# Fitting a minibinder to a carboxymuconolactone decarboxylase family protein

The starting design is a 66-residue minibinder that rests its second and third helices against the target, a bacterial carboxymuconolactone decarboxylase family protein. All structures and binding changes here are computed predictions, not measurements.

Target: MSDAERTPGFEAGLEVRREVMGDDFVERAFDRARGTDSEALQEFVTEHAWGAVWTRPGLDRRSRSLLNIGMLIALRAENELRGHIRGALRNGLTRTEITEAVIHSAAYCGSPAALAAMRVTQEVLEAELGPA

Starting design: MSEEIKKLLAEFRREAEVLHKAGDKAGILRLGAKYVKKFEALAEDPAEVNEADSERHKIEREVKAQ

Modelled complex:
Amino acid sequence: MSDAERTPGFEAGLEVRREVMGDDFVERAFDRARGTDSEALQEFVTEHAWGAVWTRPGLDRRSRSLLNIGMLIALRAENELRGHIRGALRNGLTRTEITEAVIHSAAYCGSPAALAAMRVTQEVLEAELGPA
Amino acid sequence: MSEEIKKLLAEFRREAEVLHKAGDKAGILRLGAKYVKKFEALAEDPAEVNEADSERHKIEREVKAQ
């Protein structure tokens, strides 16, 4: 990403996104988008989700991660869920807290959505932390 | 930033250096979770937790660069 394309909101978003999701994750996201139709969408997400929302002082990052996990389960957005489970670990959520969030979602999103989310969640937790 | 939080950040750095030298990436994640909970116990509001945790990520980045 060239400096000529950056705004103050984008720069703030990039900083918090790297903290929450990890440097490697962010680098891969932009590498995959470079030269494709997705490039502008990656820039938009960085500025408007990360720069405009995750920077706000009224809610801590652990709580924001829990909220995102619940929404992504409801949306059945498994690729995004994988990323945000890793981000949740970086933000200080434990294996137990993350699995409890998935269990909680069964009561509100239904068992099929929660069961699918648990499979994705277990894959990420095992990859990042090892077996339970 | 309070003196207690600065002490916690110094402790995090020391423990993270040990885990980094051992190649223990999962341990660094568990260490982060431990310290975020300690920040929450001391902080008055979410902004203070976020500020402390931003500094923790900065320290982690510095440790990994060693």
């Amino acid at each position: 990403m060239s400096d000529a394309e950056r705004t103050p909101g984008f720069e703030a978003g990039l900083e918090v996104r790297r903290e929450v999701m990890g440097d490697d994750f962010v680098e891969r996201a932009f590498d995959r988008a470079r030269g494709t139709d997705s490039e502008a969408l990656q820039e938009f997400v960085t500025e408007h989700a990360w720069g405009a929302v995750w920077t706000r002082p009224g809610l801590d990052r652990r709580s924001r991660s829990l909220l995102n996990i619940g929404m992504l389960i409801a949306l059945r957005a498994e690729n995004e869920l994988r990323g945000h489970i890793r981000g949740a670990l970086r933000n200080g959520l434990t294996r137990t807290e993350i699995t409890e969030a998935v269990i909680h979602s069964a009561a509100y999103c239904g068992s099929p959505a929660a069961l699918a989310a648990m499979r994705v969640t277990q894959e990420v937790l095992e990859a990042e932390l090892g077996p339970a | 930033m309070s003196e207690e939080i600065k002490k916690l950040l110094a402790e995090f750095r020391r423990e993270a250096e040990v885990l980094h030298k051992a190649g223990d990436k999962a341990g660094i994640l568990r260490l982060g979770a431990k310290y975020v909970k300690k920040f929450e116990a001391l902080a008055e509001d979410p902004a203070e937790v976020n500020e402390a945790d931003s500094e923790r990520h900065k320290i982690e980045r510095e440790v990994k660069a060693q």

On binder helix 2, A26, L29 and R30 gather around target L129, while A33 and V36 lie against target G92. Binder K37 and E40 form salt bridges with target E97 and R62, respectively. On helix 3, P46, A47 and N50 follow the target from P57 to R61. Further along, binder S54, R56, H57 and R61 meet a charged surface comprising target E19, D23, R61 and R90.

## Mutant 1

Problem: Is S to E at position 54 neutral for predicted binding?

Solution: No, it is strongly detrimental. Binder S54 hydrogen-bonds to target E19 and R61. Glutamate gains a salt bridge with that arginine but brings negative charge beside target E19, and repulsion or crowding may outweigh the gain.

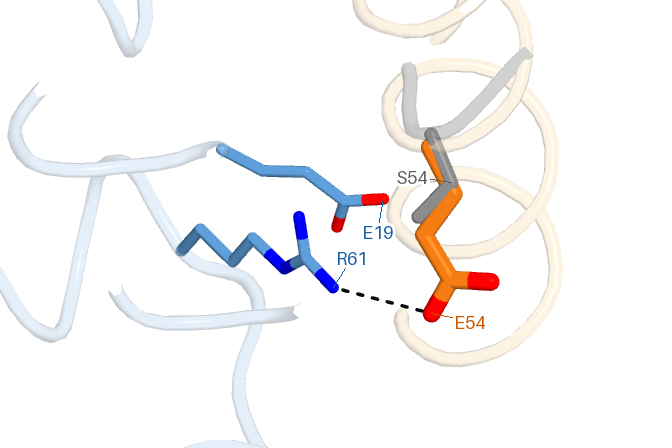
S to E at position 54, with the old side chain gray, the new one orange, and target E19 and R61 blue. Each close-up shows one of several predicted models, with close polar atoms joined by dashes; a bond that most other predictions lack is treated as absent in the text.

## Mutant 2

Problem: True or false: R to K at position 61 boosts predicted affinity.

Solution: False; it stays about level. Either residue forms a salt bridge from helix 3 to target D23, suggesting that both positive side chains serve. Arginine stays.

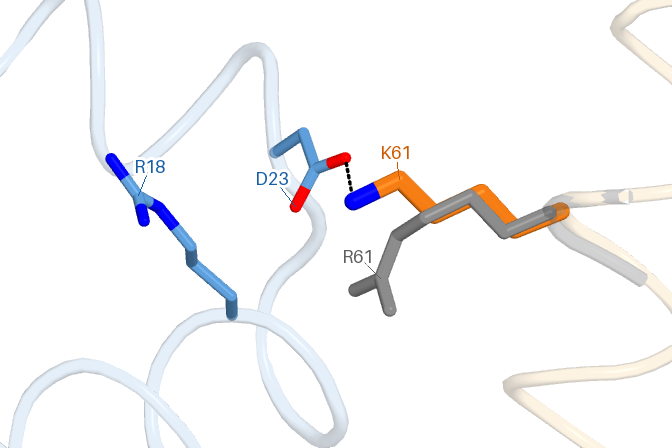
R to K at position 61, with target R18 and D23.

## Mutant 3

Problem: In modelled binding, is A to E at position 33 an improvement or a regression?

Solution: A large regression. Binder A33 sits against target G92, and the mutant cannot be placed reliably. Such a close approach to the backbone probably leaves little room for a long, charged side chain.

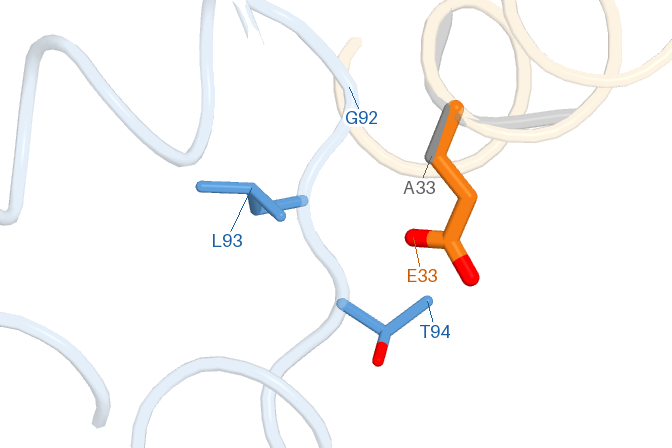
A to E at position 33, with target G92, L93 and T94.

## Mutant 4

Problem: Does P to L at position 46 enhance predicted affinity over the best design so far?

Solution: No, it is greatly diminished. Binder P46 nestles against target loop residues G58, L59 and D60. With leucine, no dependable arrangement emerges, perhaps because its longer side chain crowds the loop.

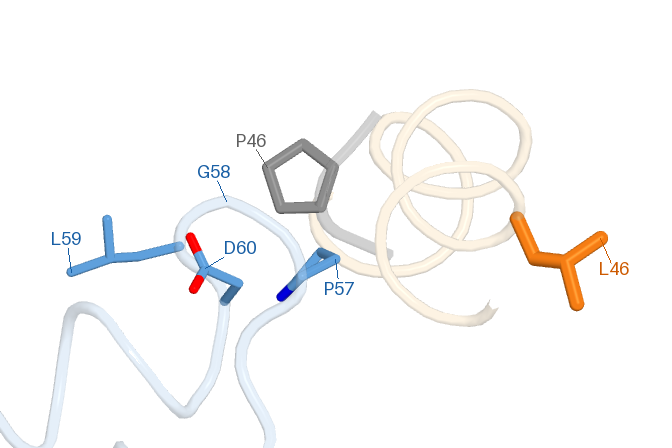
P to L at position 46, overlaid on the earlier pose, with target P57 through D60.

## Mutant 5

Problem: After A to L at position 26, does predicted binding go down?

Solution: Yes, sharply. Binder A26 touches target L129. Leucine would seem a natural hydrophobic partner, yet the binder's placement becomes uncertain, suggesting that space is limited.

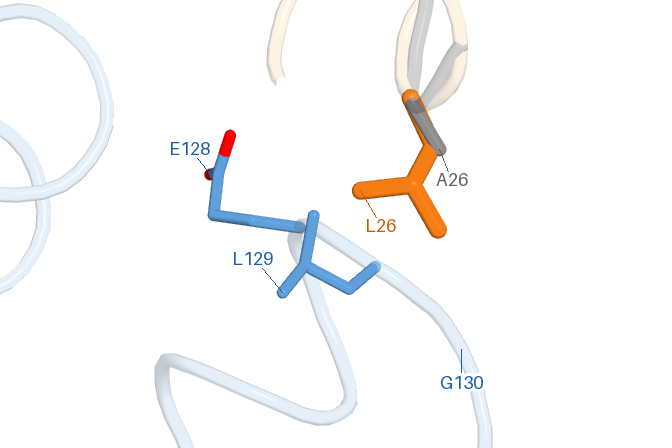
A to L at position 26, overlaid on the earlier pose, with target E128, L129 and G130.

## Mutant 6

Problem: Is S to R at position 54 predicted to be affinity-enhancing, affinity-reducing or affinity-neutral?

Solution: Affinity-reducing. Serine's hydrogen bonds give way to a salt bridge with target E19 and a like-charge encounter with target R61. This mirrors glutamate: either charge attracts one neighbour and presumably repels the other. Binder R30 also loses its packing against target L129.

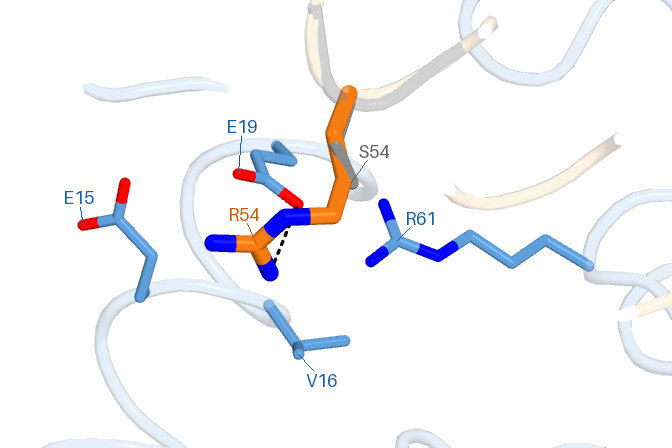
S to R at position 54, with target E15, V16, E19 and R61.

## Mutant 7

Problem: Is S to H at position 54 neutral as far as computed binding goes?

Solution: No, it is detrimental. Histidine retains a hydrogen bond to target E19 and touches target E15, but loses the bond to target R61. Its ring apparently cannot link both partners as serine's small hydroxyl does.

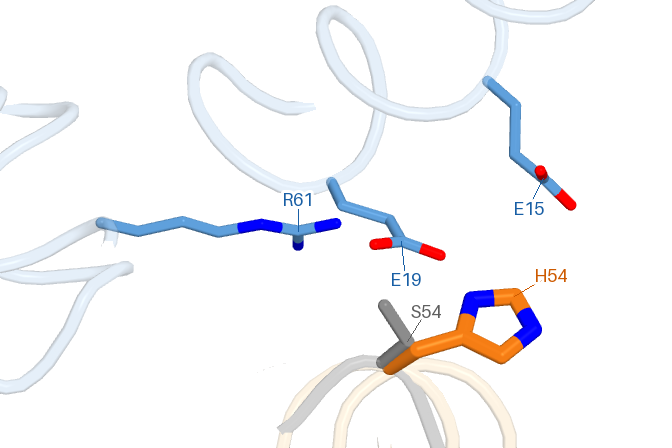
S to H at position 54, with target E15, E19 and R61.

## Mutant 8

Problem: True or false: D to Q at position 53 raises predicted affinity.

Solution: True, by a wide margin. On helix 3, binder D53 only grazes target N91, whereas glutamine hydrogen-bonds to its backbone. Longer reach and an amide able to donate hydrogen bonds plausibly explain the gain. Binder N50 also gains contact with target D60. This mutant becomes the best design so far.

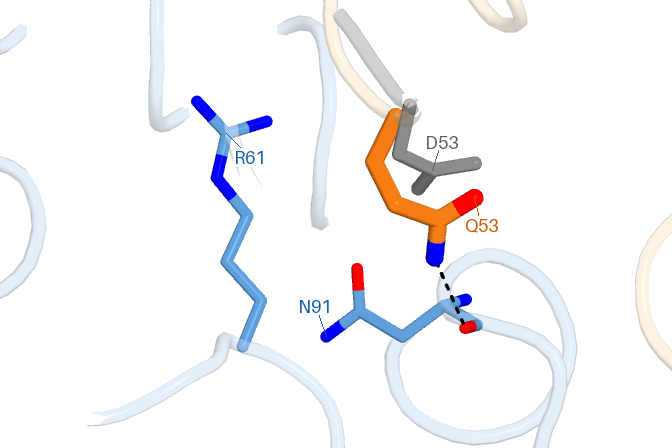
D to Q at position 53, with target R61 and N91.

## Mutant 9

Problem: Is H to E at position 57 a predicted improvement or regression over the best design so far?

Solution: A severe regression. Binder H57 lies against target E19 and R90. Glutamate forms a salt bridge with the latter but remains beside the acidic E19. Binder E60 loses a salt bridge with target R90, and binder A47 loses its backbone hydrogen bond to target P57. The new ion pair seems a poor trade for the ring's fit.

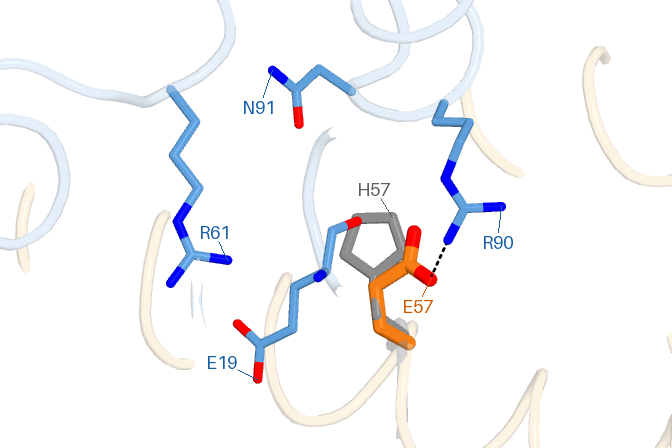
H to E at position 57, with target E19, R61, R90 and N91.

## Mutant 10

Problem: Does P to A at position 46 give enhanced modelled affinity?

Solution: Yes, enhanced. Alanine keeps contact with target L59 and D60 but leaves G58. Target R90 loses both its salt bridge with binder E60 and its unfavourable proximity to binder K64. These contacts do not clearly explain the gain, though a small residue may settle more easily against the loop. A46 is carried forward with Q53.

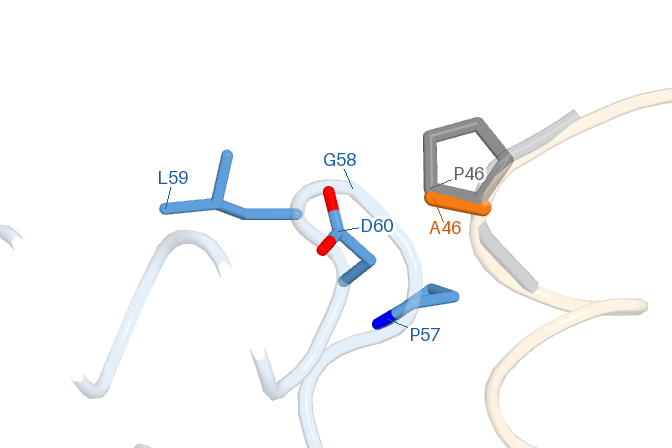
P to A at position 46, with target P57 through D60.

## Mutant 11

Problem: Does predicted binding fall after R to A at position 56?

Solution: Yes, steeply. Binder R56 hydrogen-bonds to the backbone of target R90, while alanine makes no lasting contact, presumably for lack of reach. Binder H57 also stops resting against target R90. Added packing between binder N50 and target R61 does not compensate.

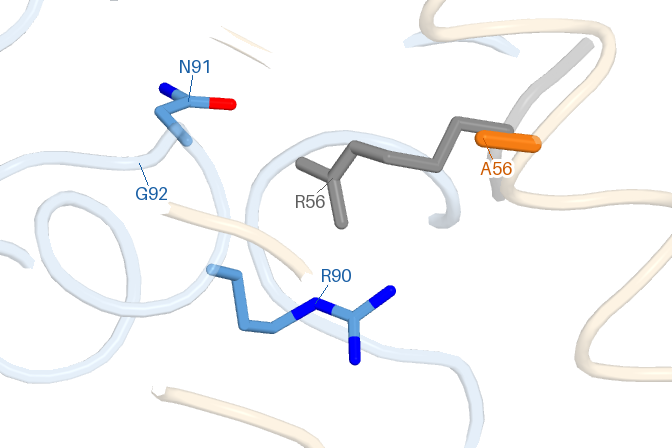
R to A at position 56, with target R90, N91 and G92.

## Mutant 12

Problem: How would you categorise L to R at position 29: enhancing, reducing or neutral for predicted affinity?

Solution: Strongly reducing. Binder L29 fits among target L89, R90, E128 and L129, and the mutant finds no convincing placement. Arginine probably disrupts the hydrophobic packing while bringing positive charge near target R90.

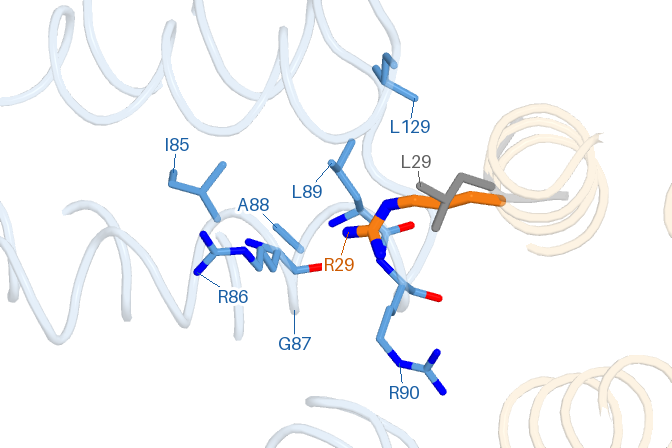
L to R at position 29, overlaid on the earlier pose, with target I85 through R90 and L129.

## Mutant 13

Problem: Is A to L at position 47 a neutral replacement for modelled binding?

Solution: No, it is highly detrimental. Binder A47 touches target P57, and their backbones share a hydrogen bond. Leucine holds no consistent contact, perhaps because its bulk prevents so close an approach.

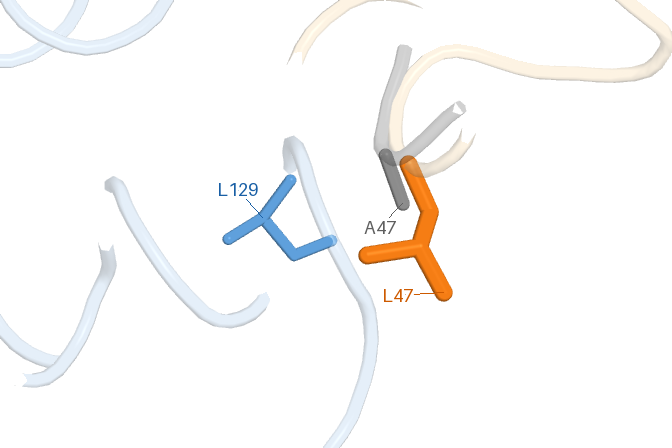
A to L at position 47, with the old binder overlaid on the new pose and target L129 shown.

## Mutant 14

Problem: True or false: R to E at position 56 is expected to boost affinity.

Solution: False; predicted affinity goes down. Glutamate cannot donate arginine's hydrogen bond to the backbone of target R90 and finds no stable partner. As with alanine, binder H57 loses its packing against target R90, while binder N50 gains packing against target R61. Target R90 also regains its salt bridge with binder E60 and its proximity to binder K64.

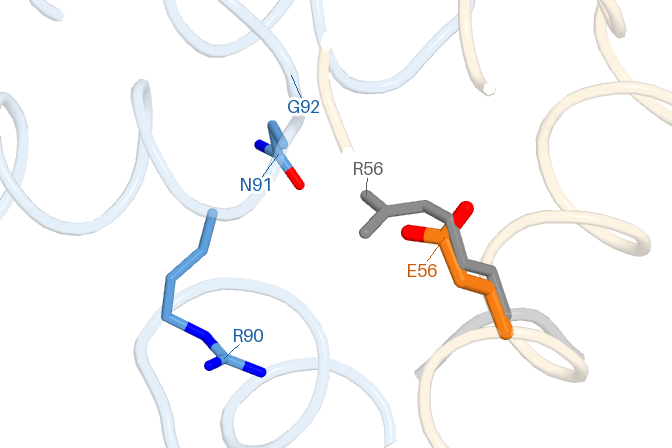
R to E at position 56, with target R90, N91 and G92.

## Mutant 15

Problem: With binder A46 and Q53 in place, is S to R at position 54 an improvement or a regression in predicted binding?

Solution: A large regression. Serine links target E19 and R61, whereas the arginine mutant now has no trustworthy placement. Its bulk and charge probably remain a poor match.

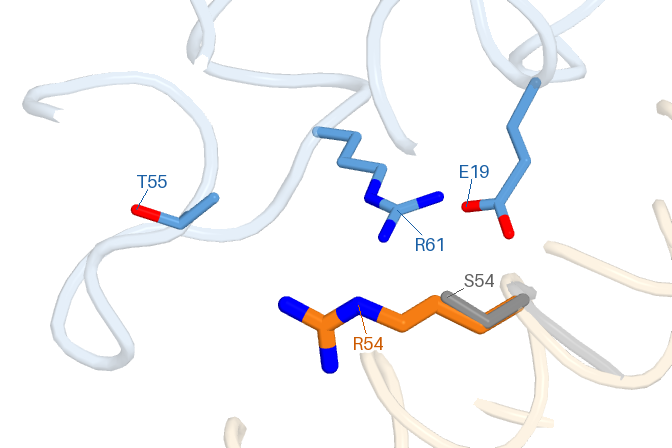
S to R at position 54, overlaid on the earlier pose, with target E19, T55 and R61.

## Mutant 16

Problem: Does S to V at position 54 enhance computed affinity?

Solution: No, it is much diminished. The binder sits differently, with valine touching target E128 instead of E19 and R61. Valine is compact but has no hydroxyl, suggesting that hydrogen bonding matters here.

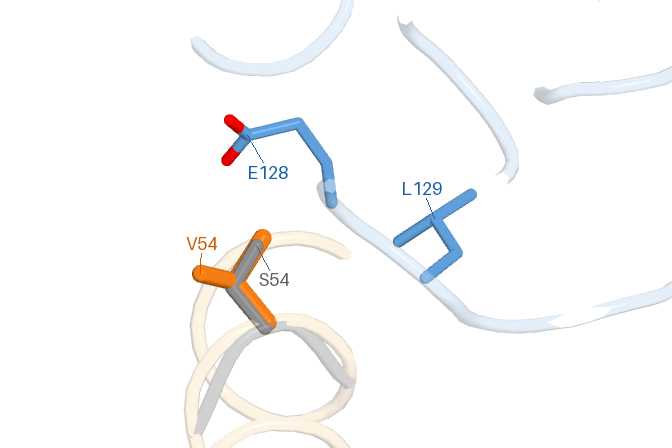
S to V at position 54, with the old binder overlaid on the new pose and target E128 and L129 shown.

## What this target wants

The best design overall is mutant 10, combining D to Q at position 53 with P to A at position 46. Its modelled interface is confident, and its predicted binding is far better than the starting design's.

Final design: MSEEIKKLLAEFRREAEVLHKAGDKAGILRLGAKYVKKFEALAEDAAEVNEAQSERHKIEREVKAQ

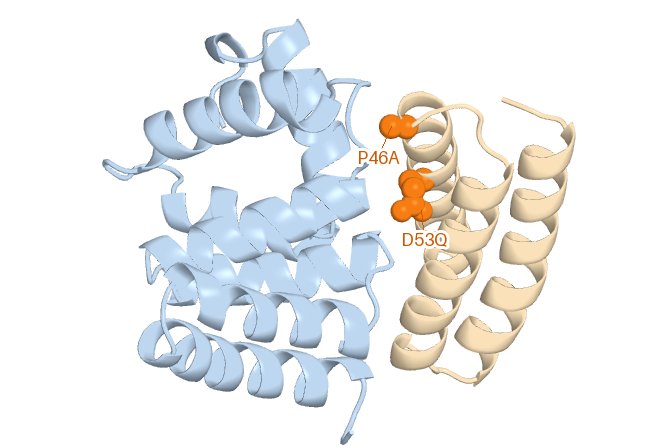
The final complex, with the target pale blue, the binder pale orange, and the replaced side chains A46 and Q53 as orange spheres.

The predictions favour small side chains where the binder approaches closely: alanine at 26 against target L129, at 33 against target G92, and at 46 and 47 against the target's P57 to D60 loop. Binder position 29 favours a hydrophobic leucine among target L89, L129 and their neighbours.

On helix 3, they favour well-placed hydrogen bonds. In the final design, binder Q53 reaches the backbone of target N91, binder R56 and H57 reach the backbone of target R90, and binder S54 links target E19 and R61. At binder position 61, either arginine or lysine suits target D23.

The predictions disfavour leucine at binder positions 26, 46 and 47, arginine at 29, glutamate at 33 or 57, and every replacement tried at 54 and 56. They also caution against chasing salt bridges: new ones at binder positions 54 and 57 come with weaker predicted binding.